# Antibody mutations against the SCP2 domain-containing protein from Mailhella

Target sequence: MMGFFDNLLKSPGKALARAFLNSEKAMTLANARLSDFLHINSIVCREDLSLMVNFSIHGMQQDITINISDYSIAEDGSWICIGKACCSVAGIDNALAAFVQGKRLPIPEKHASTLVKVKKFLL

Starting antibody Fv, with heavy (HC) and light (LC) chains each numbered sequentially: VH: EVQLVQSGAEVKKPGASVKVSCKASGYTFTKYAMHWVRQAPGQGLEWIGGIDPENGKTYYRRKFQGRVTMTADTSTSTVYMELSSLRSEDTAVYYCARGLLLNEYPIDGLDYWGQGTLVTVSS VL: DVQVTQSPSSLSASVGDRVTITCRSSQSLEIPFGFNLLSWYLHKPGKAPQLLIYDASTRASGVPDRFSGSGSGTDFTLTISSLQPEDFATYYCLQLFSDPLTFGQGTKVEIK

Predicted complex (target, then binder):
């Protein structure tokens, strides 16, 4: 019996998966995949599981914040799909709709097991 | 701004009891556990126990079981630690410190500390 | 109970020196997603302890980048890359993996 932290181990992995998504570990994984295009500055996973992502695109001086309200992960962790994302900047919002929403973004094999855990505990 | 403000120094005789308070401000009191840590002269830091202020559940280090009582008053955002049957070796500075609750992983450690309360036990 | 043991118990160093302190746990402190429930604190007489590092390697807000943590599982290291006058203090590791929470015995860093 682990005493004070028993509920941590008995709770579903939802809290742990949210802690991962809110950590520098998640940003490191995302940035390793995306560093040629953009840099993720922060990820916030809210209690309703929506993600608020702030990032910079190389060549732009201002940061961009998007809200992701619908996403899915492959059973084997091989891809992630963003179903719904929005931004208050209309040009960015249009780009999300055209190039990101509904697309399967492949995940390197070395990170697949992490995404499987996120799917299992959170989604 | 998160603050933990403790009650003032106490001088007690062997066999007496002492009750130290820790008033919290600047955060949602029931979202975090409160821990008590002491340091006797010439000694290291020693964890005494902790309390979940939402439900009053307590955990005490085995050596203090039966002599320590921790309580929380959510209406004043204050935690109390009472130590009974005092001995000279209980002379120490007593600190309260905030940590995450069990349903939030304790990854952040003990991030904010009270100023300390000197308890002197002498004949 | 989980025990953590620090090494060395004390050391003497000069301003500008690189200081390394180790903390060894009696069992692994790792949980899923690669988190390690180990934190480092600085403590000076007459002041409250100060959180330096959590999750083995993550610097707490406002902590200078000369402080770094590394390690996983059972072996952890706190490094101060260039010791400053304000860094002469006692350093503690703390495991938060299981009840009871246990501190290392401390490492006193003294001016040479």
């Amino acid at each position: 019996m682990m005493g004070f932290f028993d509920n941590l181990l008995k709770s579903p992995g939802k809290a742990l998966a949210r802690a991962f998504l809110n950590s520098e570990k998640a940003m490191t994984l995302a940035n390793a995949r995306l560093s040629d295009f953009l840099h993720i500055n922060s990820i916030v996973c809210r209690e309703d599981l929506s993600l608020m992502v702030n990032f910079s695109i190389h060549g732009m001086q201002q940061d961009i914040t998007i809200n992701i309200s619908d996403y899915s992960i492959a059973e084997d962790g091989s891809w992630i799909c963003i179903g719904k994302a929005c931004c208050s900047v209309a040009g960015i919002d249009n780009a999300l709709a055209a190039f990101v929403q509904g697309k399967r973004l492949p995940i390197p094999e070395k990170h697949a097991s992490t995404l499987v855990k996120v799917k299992k505990f959170l989604l | 701004e998160v603050q933990l403000v403790q009650s003032g120094a106490e001088v007690k005789k062997p066999g007496a009891s002492v009750k130290v308070s820790c008033k919290a401000s600047g955060y949602t009191f029931t979202k975090y556990a409160m821990h008590w840590v002491r340091q006797a002269p010439g000694q290291g830091l020693e964890w005494i126990g902790g309390i979940d202020p939402e439900n009053g559940k307590t955990y005490y280090r085995r050596k203090f079981q039966g002599r320590v009582t921790m309580t929380a008053d959510t209406s004043t955002s204050t935690v109390y630690m009472e130590l009974s049957s005092l001995r000279s070796e209980d002379t120490a500075v007593y600190y309260c410190a905030r940590g995450l609750l069990l349903n939030e992983y304790p990854i952040d450690g003990l991030d904010y500390w009270g100023q300390g309360t000197l308890v002197t036990v002498s004949s | 109970d989980v025990q953590v043991t620090q090494s060395p118990s004390s050391l003497s160093a000069s301003v500008g020196d690189r200081v390394t302190i180790t903390c060894r746990s009696s069992q692994s402190l790792e949980i899923p997603f690669g988190f390690n429930l180990l934190s480092w604190y600085l403590h000076k007489p007459g002041k409250a302890p100060q959180l330096l590092i959590y999750d083995a390697s993550t610097r707490a807000s406002g902590v200078p980048d000369r402080f770094s943590g590394s390690g996983s599982g059972t072996d952890f290291t706190l490094t101060i890359s260039s010791l400053q006058p304000e860094d002469f203090a006692t350093y503690y590791c703390l495991q938060l993996f299981s009840d009871p929470l246990t501190f290392g015995q401390g490492t006193k860093v003294e001016i040479k």

All structures and binding effects described here were predicted by computation, not measured.

## Candidate 1

HC leucine 102 to valine and LC phenylalanine 33 to asparagine were together predicted to be very harmful. HC Leu102 had rested on target Phe4 and Phe5, while LC Phe33 lay among target Leu16, Ala17, Phe20, Thr114, Lys117, Val118 and Phe121. No reliable complex emerged, plausibly because a small polar amide could not fill that largely hydrophobic pocket.

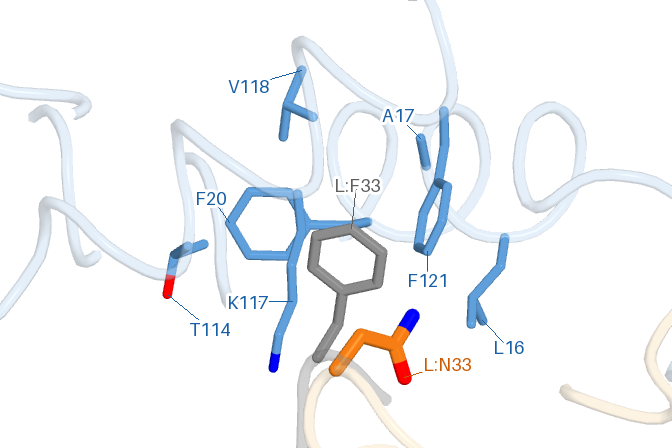
LC phenylalanine 33 (gray) to asparagine (orange), overlaid on the earlier pose, with target residues including Leu16, Phe20 and Phe121 in blue. In every panel, a dashed line is a polar contact in that particular model; the discussion ignores those that don't recur across predictions.

## Candidate 2

With HC asparagine 103 to threonine and HC glycine 109 to lysine, the antibody was predicted to bind more tightly and became the best design so far. Neither new residue held a steady contact, suggesting an indirect effect. The antibody shifted: HC Leu101 met target Phe5, HC Pro106 reached target Ala15 and Leu16, and HC Tyr105 left target Leu8 and Leu16.

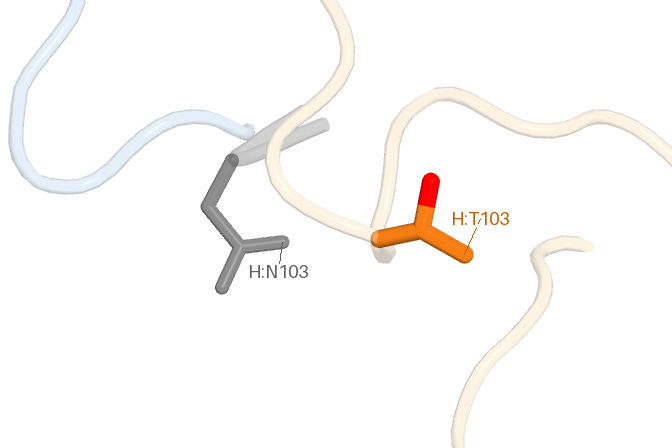
HC asparagine 103 to threonine, overlaid in the new pose, with no target residue near enough to draw.

## Candidate 3

Pairing HC isoleucine 107 to valine with LC phenylalanine 35 to tyrosine gave far weaker predicted binding. HC Ile107 had only grazed target Ala19, whereas LC Phe35, in CDR-L1, covered target Ala19, Phe20, Ser23 and Lys25. That site may require phenylalanine's particular shape and nonpolar edge, but the mutant could not be placed with confidence.

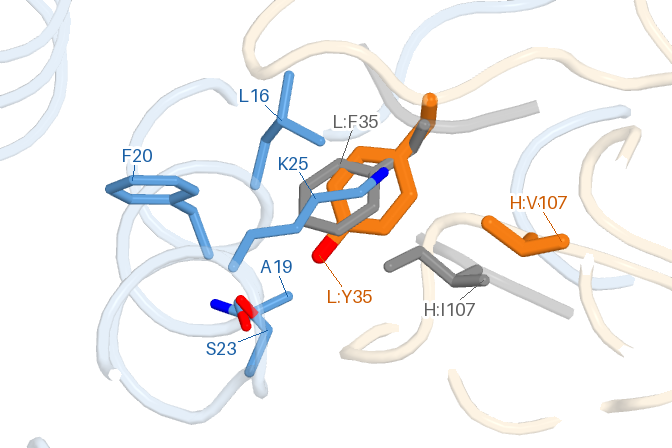
LC phenylalanine 35 to tyrosine and HC isoleucine 107 to valine, with target Ala19, Phe20 and Lys25.

## Candidate 4

HC leucine 102 to valine, now with LC phenylalanine 33 to glutamate, was predicted to be severely harmful. HC Leu102 no longer had a lasting contact to lose. The lack of a convincing complex therefore more likely reflected exchanging a ring for a charge beside target Leu16, Phe20 and Val118.

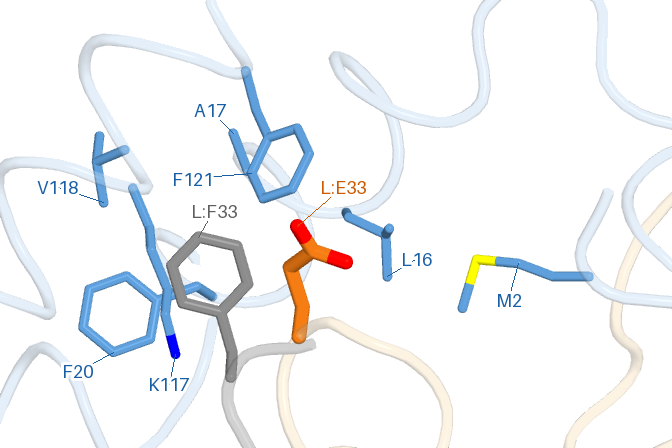
LC phenylalanine 33 to glutamate, overlaid on the earlier pose, with target Leu16, Phe20, Lys117 and Val118.

## Candidate 5

HC aspartate 52 to phenylalanine and HC leucine 110 to arginine were predicted to be helpful, and both were kept. In CDR-H2, HC Asp52 had made no steady contact, but the new ring reached target Phe5 and Leu8, plausibly burying nonpolar surface. HC position 110 remained unengaged.

The antibody also moved, gaining contacts that included a salt bridge from HC Lys31 to target Glu47, while HC Pro106 left target Ala15 and Leu16. Neither mutation could be credited alone.

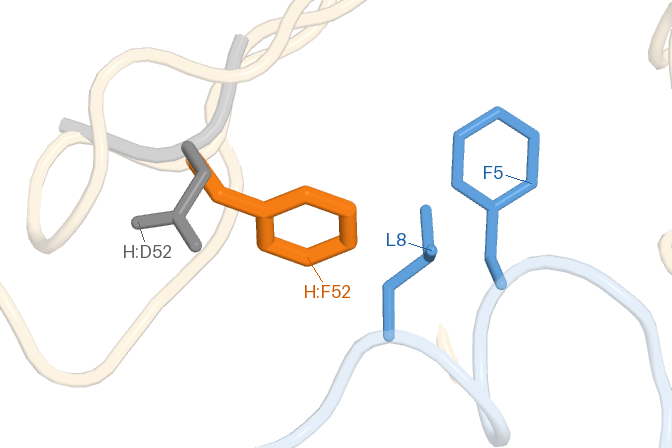
HC aspartate 52 to phenylalanine, overlaid in the new pose, with target Phe5 and Leu8.

## Candidate 6

The candidate carrying HC proline 106 to threonine and LC leucine 37 to tyrosine was predicted to bind far more weakly. LC Tyr37 lay against target Gly3, which leucine had only brushed, and hydrogen-bonded to target Asp6. However, HC Thr106 lost proline's contact with target Asn22. A loosened CDR-H3 or the bulkier tyrosine may have outweighed the new bond.

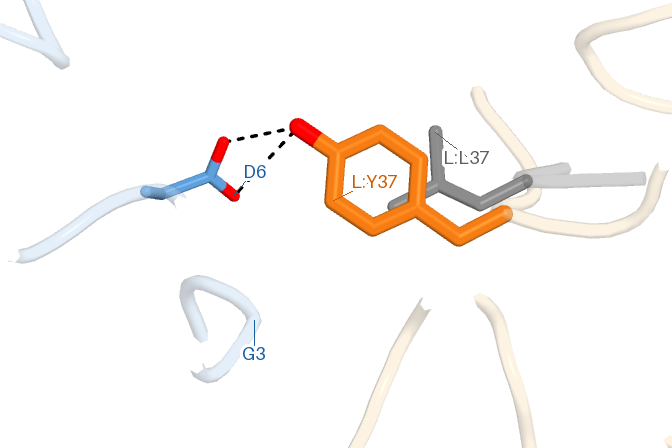
LC leucine 37 to tyrosine, with target Gly3 and Asp6.

## Candidate 7

HC alanine 33 to phenylalanine with HC aspartate 108 to proline was predicted to be harmless but no improvement, and was not retained. Unlike alanine, the CDR-H1 ring reached target Phe4 and Leu8, while HC position 108 stayed unengaged. HC Lys57 and Tyr59 gained hydrogen bonds to the backbone of target Asn7, and LC Ile31 left target Met1. The contacts did not explain why these gains brought no benefit.

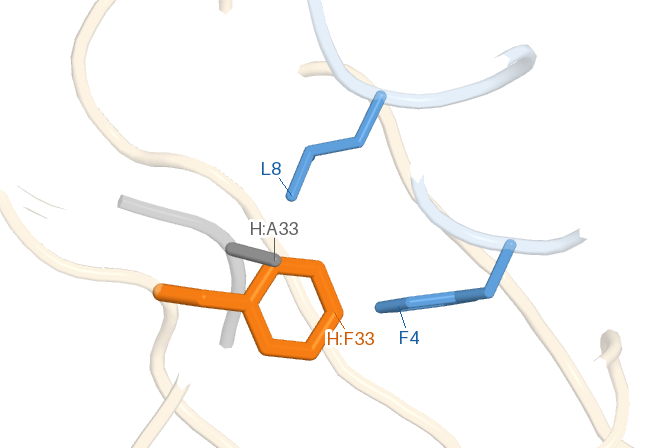
HC alanine 33 to phenylalanine, with target Phe4 and Leu8.

## Candidate 8

After LC isoleucine 31 to leucine and LC phenylalanine 33 to proline, predicted binding fell sharply. LC Ile31 had touched target Met1 and Met2, and LC Phe33 had occupied its pocket, but the mutant found no dependable placement. Proline probably left the pocket underfilled and may have distorted CDR-L1.

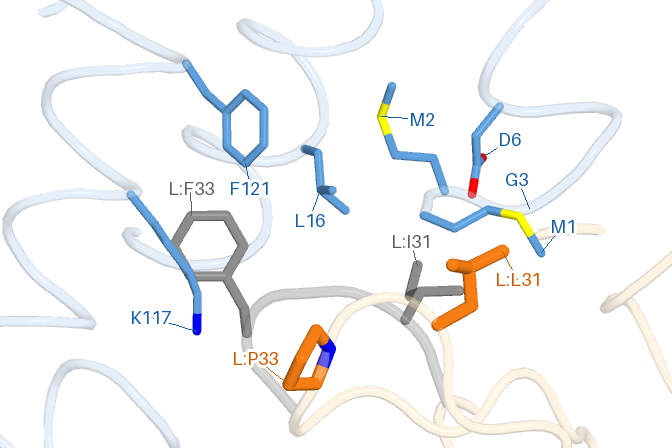
LC phenylalanine 33 to proline and isoleucine 31 to leucine, overlaid on the earlier pose, with target Met1, Met2, Leu16 and Phe121.

## Candidate 9

LC phenylalanine 33 to serine, combined with LC serine 98 to isoleucine, was predicted to be highly harmful. No trustworthy complex resulted. Since LC Ser98 had only skimmed target Phe4, the likelier cause was again the missing ring, whose hydrophobic surface serine could not replace.

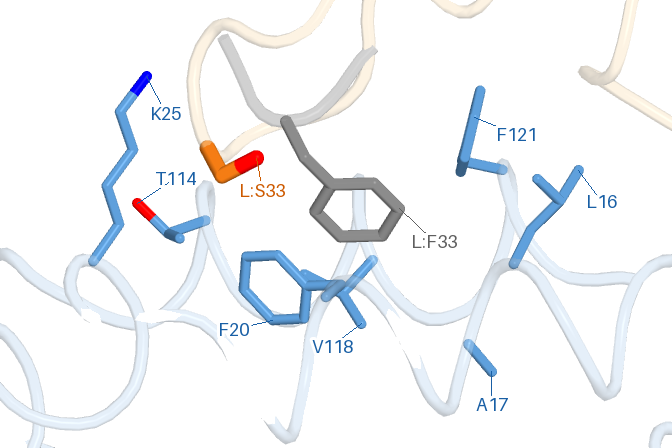
LC phenylalanine 33 to serine, with target Leu16, Phe20, Val118 and Phe121.

## Candidate 10

HC leucine 101 to isoleucine and LC phenylalanine 35 to leucine yielded an antibody predicted to bind much more weakly. HC Leu101 had contacted target Phe5, and LC Phe35 the target surface around Ala19 and Phe20. The mutant's position was uncertain, but both replacements were hydrophobic, suggesting that shape also mattered at one or both sites.

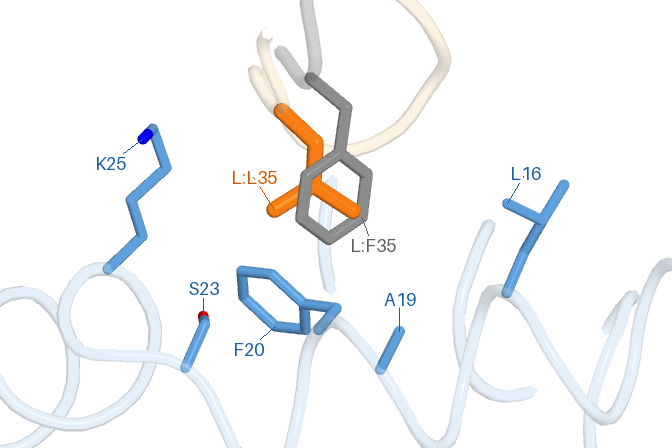
LC phenylalanine 35 to leucine, with target Leu16, Ala19, Phe20, Ser23 and Lys25.

## Candidate 11

HC alanine 33 to phenylalanine with LC glycine 34 to asparagine was predicted to be helpful, giving the new best design so far. HC Phe33 nestled against target Phe4, Phe5 and Leu8, where alanine had lacked steady contact. LC Gly34 had grazed target Lys25, whereas the asparagine hydrogen-bonded to it through its own backbone. Given candidate 7, either the asparagine contributed here or the proline there had offset the ring's benefit.

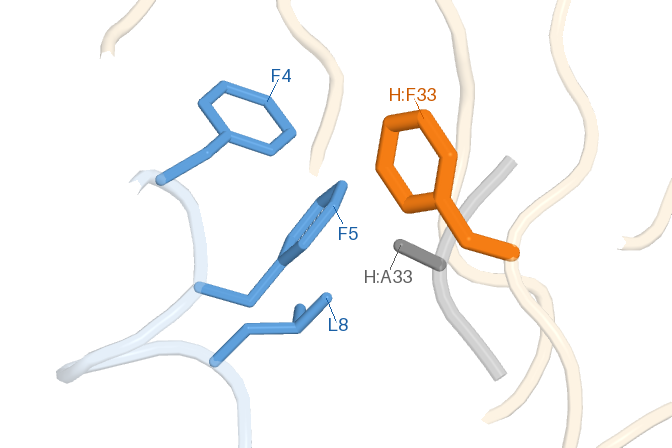
HC alanine 33 to phenylalanine, with target Phe4, Phe5 and Leu8.

## Candidate 12

Mutating LC phenylalanine 35 to glutamine and LC phenylalanine 97 to glutamine was predicted to be very harmful. LC Gln97 preserved the main-chain hydrogen bond with target Phe4. LC Gln35, however, only brushed target Leu16, Ala19, Phe20 and Lys25, and nearby LC Phe33 lost target Thr114. Looser CDR-L1 packing was the likelier explanation.

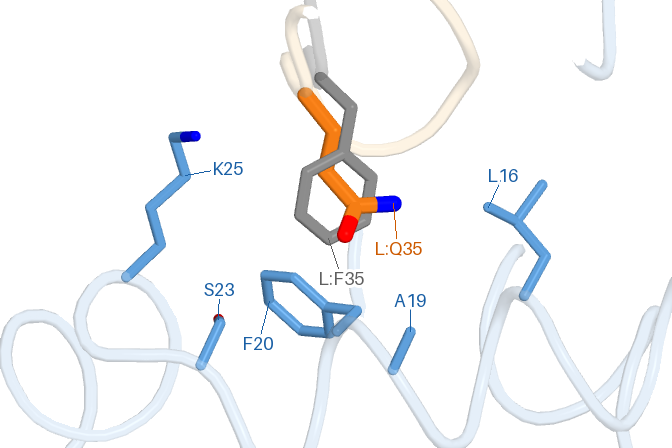
LC phenylalanine 35 to glutamine, with target Leu16, Ala19, Phe20, Ser23 and Lys25.

## Candidate 13

With HC threonine 103 to methionine and HC isoleucine 107 to serine, the antibody was predicted to bind more weakly. Methionine traded threonine's contact with target Ala15 for target Phe5 and Ala19, while serine, like isoleucine, made only glancing contacts. HC Phe52 lost target Leu8, so the longer methionine may have disturbed neighbouring packing.

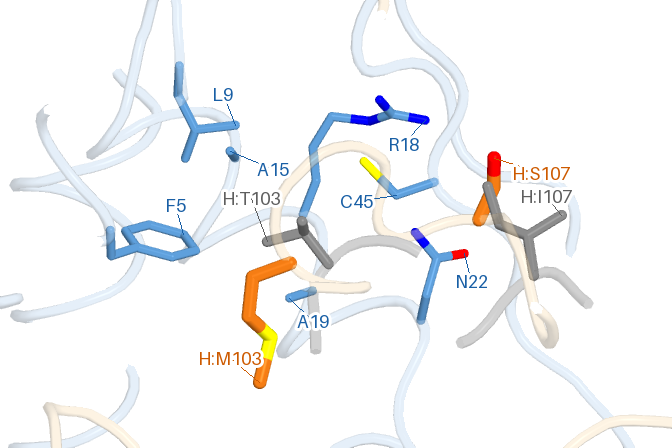
HC threonine 103 to methionine and isoleucine 107 to serine, with target Phe5, Ala15, Ala19 and Asn22.

## Candidate 14

HC phenylalanine 52 to leucine plus LC isoleucine 31 to phenylalanine was predicted to be harmful. LC Phe31 added target Met1 to existing contacts with target Met2 and Leu16, and HC Ile107 gained target Val44. Yet the smaller HC Leu52 scarcely reached target Leu8, a loss that perhaps outweighed those additions.

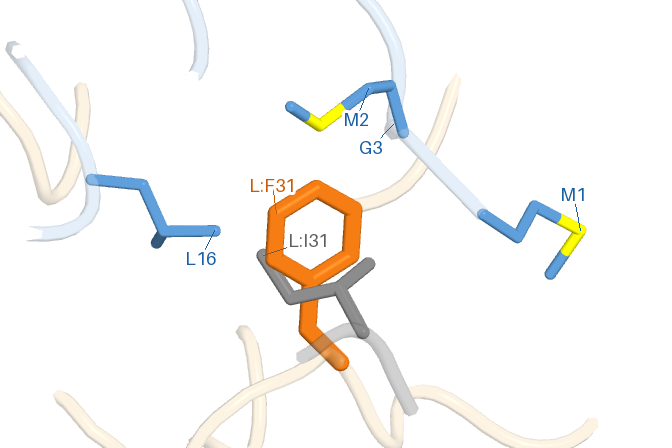
LC isoleucine 31 to phenylalanine, with target Met1, Met2, Gly3 and Leu16.

## Candidate 15

HC tyrosine 59 to tryptophan and LC aspartate 99 to glycine left predicted binding about unchanged and were not kept. Both original residues had rested on target Phe4. In a shifted complex, HC Trp59 met target Phe5 and the LC Gly99 backbone hydrogen-bonded to target Asp6. HC Phe52 lost target Leu8 and LC Phe97 its bond to target Phe4, so gains and losses apparently balanced.

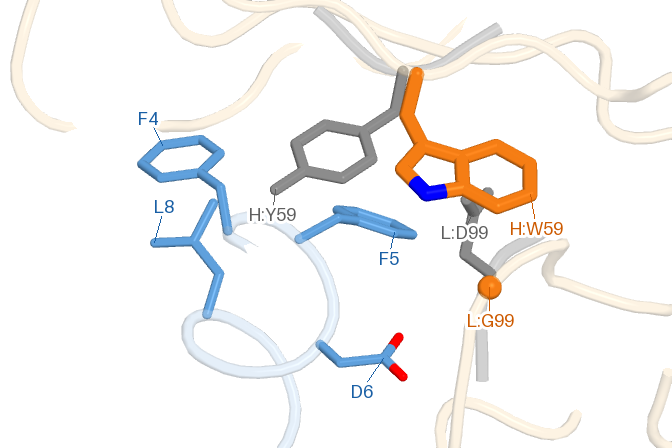
HC tyrosine 59 to tryptophan and LC aspartate 99 to glycine, with target Phe4, Phe5, Asp6 and Leu8.

## The best design and what the target favored

Candidate 11 was best overall, combining its mutations with those of candidates 2 and 5. It was predicted to bind far more tightly than the starting antibody, with moderate confidence in the modelled interface.

Its sequence: VH: EVQLVQSGAEVKKPGASVKVSCKASGYTFTKYFMHWVRQAPGQGLEWIGGIFPENGKTYYRRKFQGRVTMTADTSTSTVYMELSSLRSEDTAVYYCARGLLLTEYPIDKRDYWGQGTLVTVSS VL: DVQVTQSPSSLSASVGDRVTITCRSSQSLEIPFNFNLLSWYLHKPGKAPQLLIYDASTRASGVPDRFSGSGSGTDFTLTISSLQPEDFATYYCLQLFSDPLTFGQGTKVEIK

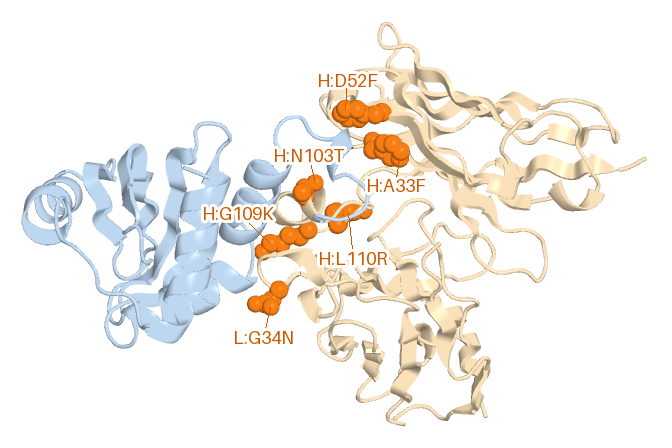
The whole final complex, with the target pale blue, the antibody pale orange and mutated side chains as orange spheres.

The predictions favored aromatic packing on two target surfaces. On the helical face, LC Phe33 filled the pocket lined by target Leu16, Phe20, Val118 and Phe121, while LC Phe35 covered target Ala19 and Phe20. Near the target's N terminus, its Phe4, Phe5 and Leu8 were met by the rings of HC Phe33, Phe52 and Tyr59 and by Leu101 of both antibody chains. Compact HC Thr103 and Pro106 lay against target Ala15, Ala19 and Asn22.

Polar contacts completed the modelled interface: acidic LC Asp55 and HC Glu54 paired with target Lys25 and Lys10, respectively, and the backbones of LC Asn34 and Phe97 bonded to target Lys25 and Phe4.

Although mutations always came in pairs, the predictions consistently disfavored polar, charged or proline replacements for LC Phe33, and tyrosine, leucine or glutamine for LC Phe35. They favored keeping both rings and adding hydrophobic contact around target Phe5 and Leu8 without sacrificing the packing already there.